A binder at this site had to solve two chemical problems at once: covering exposed leucine and valine side chains on a helical surface, and accommodating the lysines, arginine and aspartates around them. The target was the putative 4-hydroxy-4-methyl-2-oxoglutarate aldolase of Photobacterium profundum. Every structure and outcome here was predicted by a model, and none was measured.

Target sequence: MNDLLPDLCDHYEQDVRWLPLVLNDYGGKKIFYGEVVTLRCFEDNSLVRDIVSQDGTGKVLFIDGHASYNGALLGDQLALLAVKNGWQGIVINGTARDVGTLATLDLGVKALGTCPYKTVKRQTGDMNVTMTVAHTMIYPGDYLYADLNGILLSKQSLDLSVL

Starting 70-residue minibinder: SLPFFNGGEPPPRGSAPWRYFAALLRILLRRRARRERRGGGAVDPDDDDPSPFDAEDQANIELLLRILRQ

Co-folded model of the target and the binder:
Amino acid sequence: MNDLLPDLCDHYEQDVRWLPLVLNDYGGKKIFYGEVVTLRCFEDNSLVRDIVSQDGTGKVLFIDGHASYNGALLGDQLALLAVKNGWQGIVINGTARDVGTLATLDLGVKALGTCPYKTVKRQTGDMNVTMTVAHTMIYPGDYLYADLNGILLSKQSLDLSVL
Amino acid sequence: SLPFFNGGEPPPRGSAPWRYFAALLRILLRRRARRERRGGGAVDPDDDDPSPFDAEDQANIELLLRILRQ
């Protein structure tokens, strides 16, 4: 399978919402989906570690970093921890680093771009919150579907066996 | 944790488990090298914390290294 989202739009038109945010793919998994966990933070990725340290089986982390390019919210250590804990992917309204390594991992990673600097660690941010990104509401517990075409959101898990 | 060394066989080169442990080994070696360059100076929480990866991961890396040296 090379494309998922067009088939979802054709089959589940009434159930999917388009997230019109242009992101680059940095991870080794180009198609990924799961239940959304949300994080909102500003130039401080300390809560990313707390979240990806938990069981992420079947889940996708969505990080609203306010489109800041002033420090990567994800690097190789946290990405590897996410893989270990079963996370399907991480979507970042912000930047990542170590993207050469990220490309080798069995993890979806979407971000606006890269920044080789890390952030400060001050334990700031808001976990499990409803967010608005690119004029689109993102609720904790939504389902997110991603491929090279972009991102779709749904209130419920979609049956992929009928595609 | 990813399944590794089931039945005493390493994962195939290039497989998802192989890539995970290769990346983990690179990270651990880099952390050690950075700590040694600092010589016990300023603490770096990214390098000086206990490893975020458990003893099973570390044992799997050591076993992989032993097999590769044969």

Initially, the binder's first helix laid Tyr20, Ala23, Leu24 and Ile27 against target Leu80. Binder Asp44 and Asp46 paired with target Lys118, and binder Asp54 and Asp57 with target Lys84. Each design was made from the incumbent, the best so far, and compared with it.

The model said R19N+L24Y left the interface about as strong as before. Binder Asn19 kept the arginine's hydrogen bond to the backbone of target Thr104, and Tyr24 rested on target Leu80 as the leucine had. Both replacements apparently did the old jobs, and the start remained the incumbent.

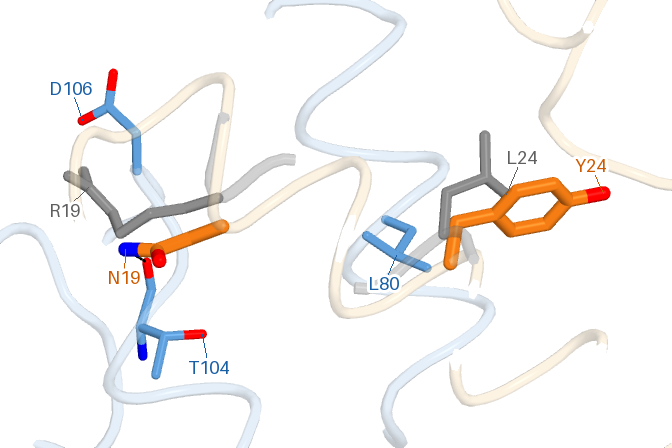
R19N+L24Y beside target Leu80, Thr104 and Asp106, with old side chains gray, new ones orange and target residues blue. Throughout, dashed lines are the polar contacts of just the one model drawn; some don't hold up in repeat predictions, and the text doesn't count them.

Carrying P52D+D54Y, the complex appeared more stable than the incumbent, and both replacements were kept. Neither new side chain held a steady contact, and binder position 54 gave up its salt bridge to target Lys84. The pose shifted, however, bringing binder Pro3 and Phe4 onto target Lys84 and Val83, while binder Asp48 hydrogen-bonded to target Asn45. The benefit may have come from this reseating.

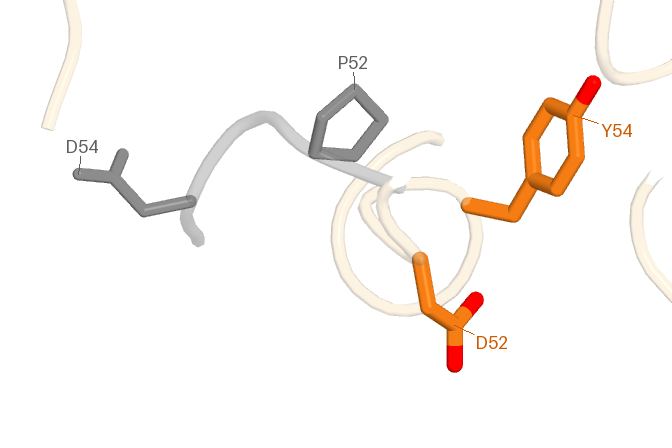
P52D+D54Y, with the old binder laid onto the new pose.

My read on D44A+P45D was a probable loss in predicted affinity. Alanine could not keep binder Asp44's salt bridge to target Lys118, which Asp45 only grazed. Binder Asp49 also let go of target Arg49 and Gln77, and new salt bridges elsewhere apparently did not compensate.

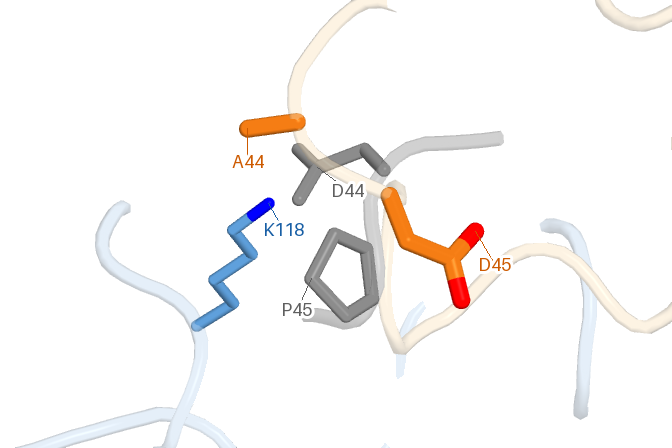
D44A+P45D beside target Lys118.

With D44Q+P50D, the modelled interaction was undermined. Neutral Gln44 lost the bridge to target Lys118, and Asp50 abandoned the proline's contact with target Arg49. Binder Asp48 also came away from target Asn45, Leu78 and Lys121, suggesting a disturbance along the loop.

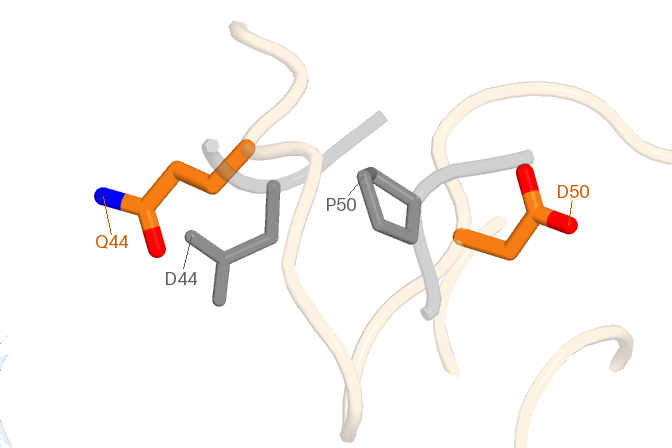
D44Q+P50D, with the old binder superposed on the new pose.

The model said Y20E weakened the interface severely. Binder Tyr20 had covered target Leu80 and Val83, and with glutamate the binder could not be placed reliably. I would infer that a carboxylate was a poor substitute for a ring on this nonpolar patch.

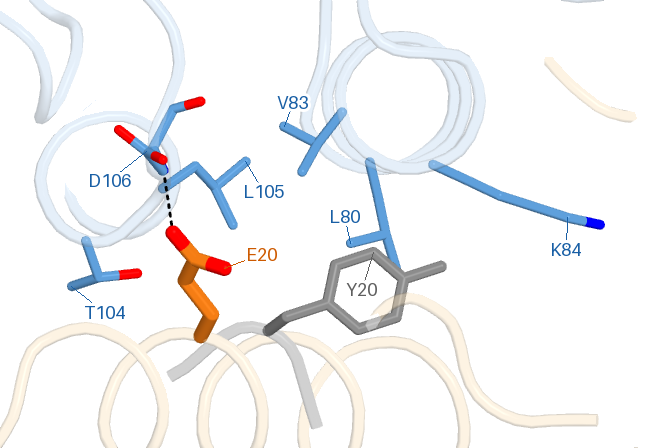
Y20E with target Leu80, Val83, Lys84, Thr104, Leu105 and Asp106.

Carrying Y20W, the predicted complex appeared far less stable than the incumbent. Tryptophan still reached target Leu80 and Val83, and even added Lys84 and a hydrogen bond to the Leu80 backbone. But the binder moved, losing its Pro3 and Phe4 contacts and Arg31's hydrogen bond to target Gln77. The larger ring probably did not fit the existing arrangement.

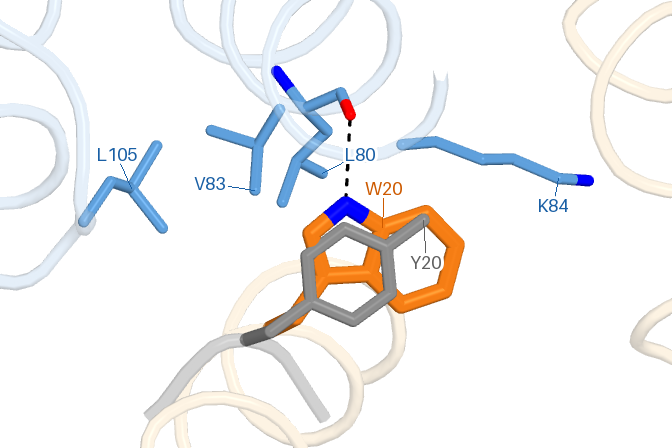
Y20W with target Leu80, Val83, Lys84 and Leu105.

I read R19N+R38Y as a probable gain in computed affinity, and it became the incumbent. Binder Asn19 again preserved the hydrogen bond to target Thr104, while position 38 had no lasting contact before or after. The contacts did not explain the gain, and neither replacement could take sole credit.

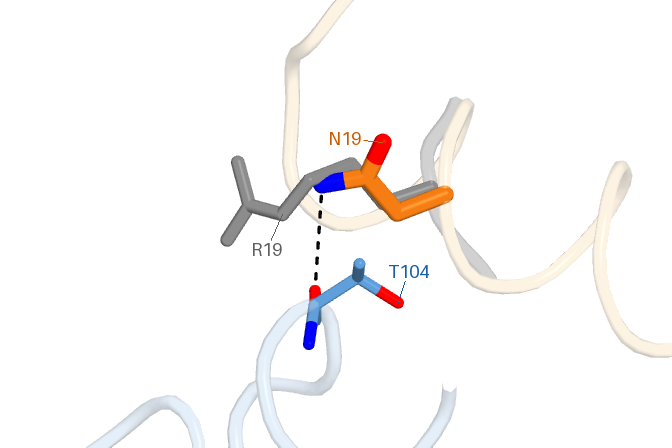
R19N beside target Thr104.

With N6D+G40P, the predicted interaction was reinforced, and the pair was carried forward. Neither binder loop position engaged the target steadily in either form. Proline may have stiffened its loop, or aspartate suited the site's positive charge, but the contacts gave no evidence.

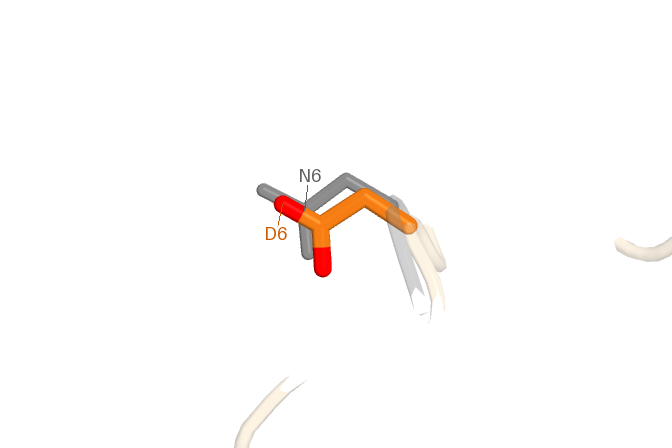
The N6D replacement in close-up.

According to the model, P45D+P50D weakened the interface. Binder Asp45 formed salt bridges to target Lys118 and Lys121, where proline had merely brushed the latter. Yet Asp50 lost a light touch on target Arg49, and binder Asp48 left target Asn45 and Leu78. The new charge pairs seemingly came at the cost of the loop's fit.

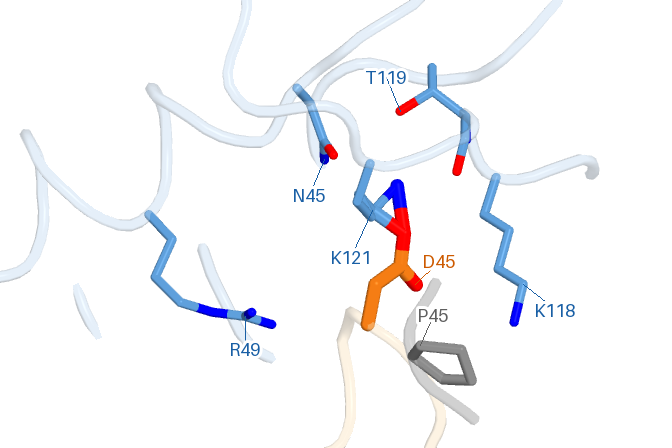
P45D near target Asn45, Arg49, Lys118 and Lys121, with the old binder laid onto the new pose.

Carrying A23V+L24R, the modelled complex appeared about as stable as the incumbent, which stayed. Binder Val23 extended the alanine's contact with target Leu80 to Thr101 and Leu105, and Arg24 still leaned on Leu80, presumably through its aliphatic stem. Binder Phe4 lost its contacts, perhaps offsetting any benefit.

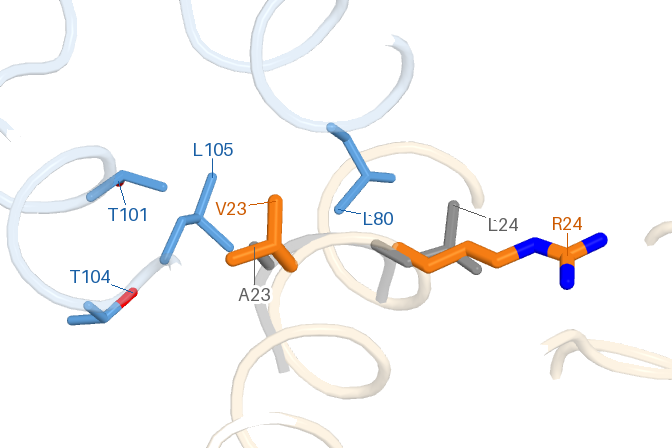
A23V+L24R with target Leu80, Thr101, Thr104 and Leu105.

My read on F4D was probably no real difference in predicted affinity, and it was not kept. Binder Phe4 had lain against target Val83 and Lys84, whereas aspartate only skimmed Lys84. That ring therefore seemed dispensable.

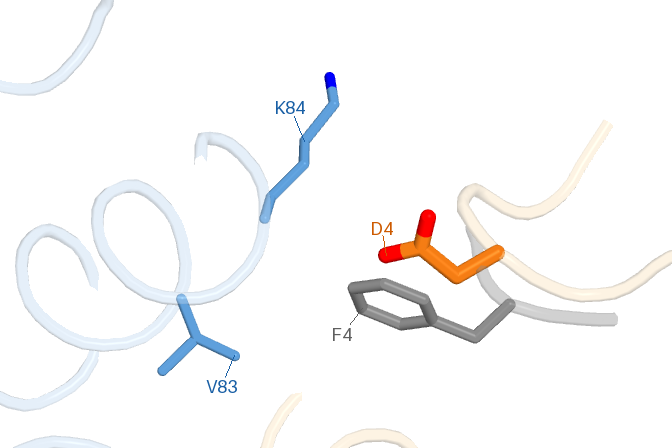
F4D beside target Val83 and Lys84.

With F4S+D48E, the computed interaction was badly undermined. Binder Ser4 lost the ring's contacts, while Glu48 retained target Asn45, Leu78 and Lys121 and added Gln77. However, the bridges from binder Asp44 to target Lys118 and from binder Asp49 to target Arg49 broke. Since position 4 had tolerated aspartate, I suspected the longer side chain at 48, although it was never tested alone.

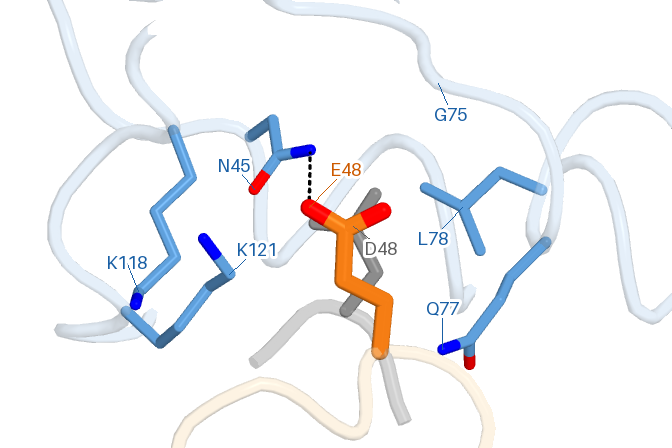
D48E among target Asn45, Gly75, Gln77, Leu78, Lys118 and Lys121.

The model said D46T+P50E weakened the interface. Binder Asp46 had contacted target Lys118 and made a backbone hydrogen bond with Lys121; threonine scarcely reached Lys121, and Glu50, like the proline, made only glancing contact. Binder Asp44 and Asp48 also lost partners, suggesting another rearranged loop.

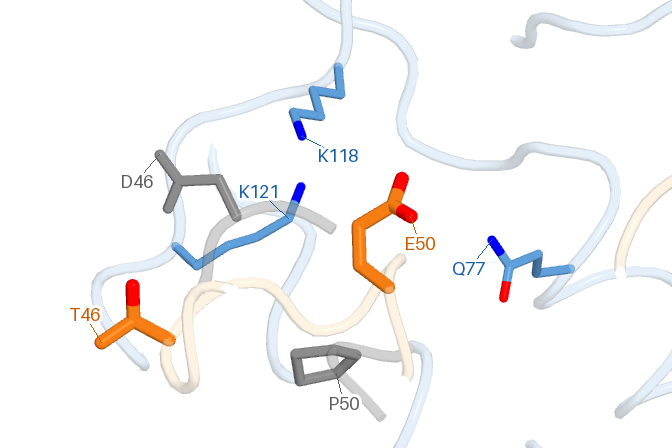
D46T+P50E near target Gln77, Lys118 and Lys121, with the old binder superposed on the new pose.

Carrying R35H, the predicted complex appeared slightly more stable, and this design became the incumbent. Neither arginine nor histidine at this position in the binder's first helix held on to the target, so the contacts left the small gain unexplained.

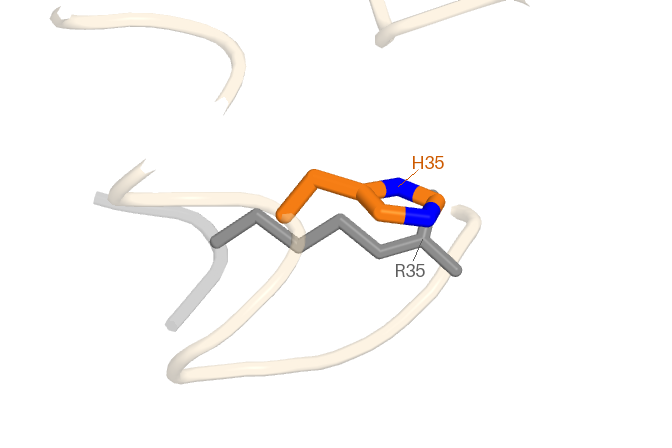
The R35H replacement in close-up.

I read D46E+P50Y as probably a large loss in predicted affinity. Binder residue 46 switched its backbone hydrogen bond from target Lys121 to Lys118, and residue 50 grazed Lys121 instead of Arg49. Binder Asp49 lost target Arg49, and binder Arg31 lost target Gln77. Conserving the charge apparently did not conserve the geometry.

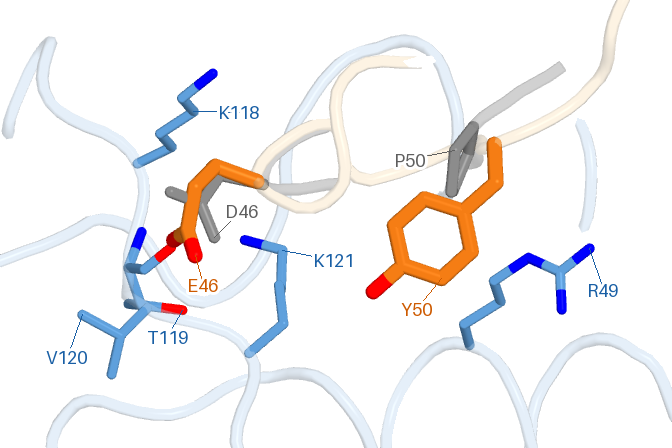
D46E+P50Y with target Arg49, Lys118, Thr119, Val120 and Lys121.

With D46G+D47Y, the modelled interaction was severely undermined. Binder Gly46 lost the backbone hydrogen bond with target Lys121, and Tyr47 gave up the aspartate's salt bridge to target Lys118. Binder Asp44 and Asp48 lost contacts too. Removing two carboxylates beside these lysines plausibly cost both attraction and loop shape.

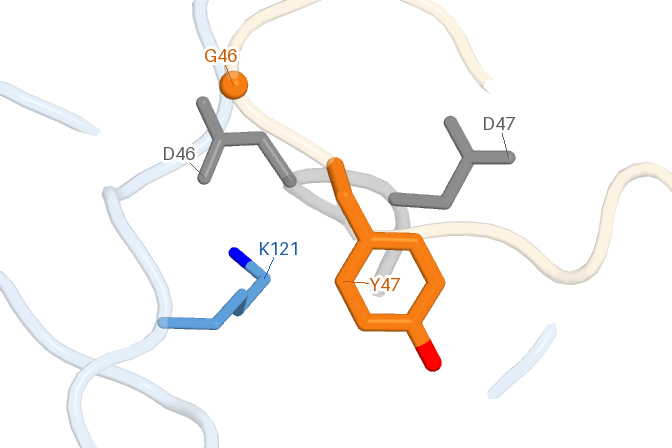
D46G+D47Y near target Lys121, with the old binder laid onto the new pose.

The best design overall carried N6D+R19N+R35H+R38Y+G40P+P52D+D54Y. It ranked far above the start, with a confidently predicted interface.

Final sequence: SLPFFDGGEPPPRGSAPWNYFAALLRILLRRRARHERYGPGAVDPDDDDPSDFYAEDQANIELLLRILRQ

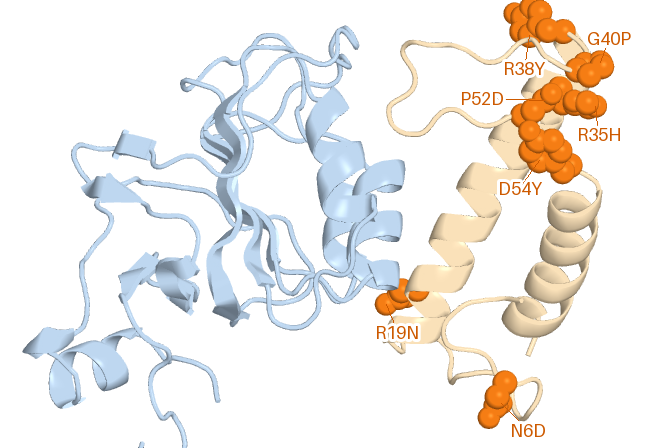
The whole final complex, with the target pale blue, the binder pale orange and side chains differing from the start as orange spheres.

The predictions favored a binder that met this target with a helix and an acidic loop. On the helix, they wanted tyrosine at 20 over target Leu80 and Val83, where both glutamate and tryptophan fared far worse. Binder positions 23 and 24 accepted other side chains able to rest on Leu80, and either arginine or asparagine at 19 reached the backbone of target Thr104. Binder Ile27, Arg30 and Arg31, never varied, met target Asp76 and Gln77.

In the loop, the predictions favored short acidic side chains: binder Asp44 and Asp47 for target Lys118, Asp46 and Asp48 for target Lys121, and Asp49 for target Arg49. Every design that altered binder residues 44 to 50 fared worse, even when it conserved or added charge, although all were double replacements. The gains came with changes mostly outside the steady contacts. I would therefore vary the periphery, and avoid replacing Tyr20, neutralizing or lengthening the loop's aspartates, or exchanging Pro45 and Pro50.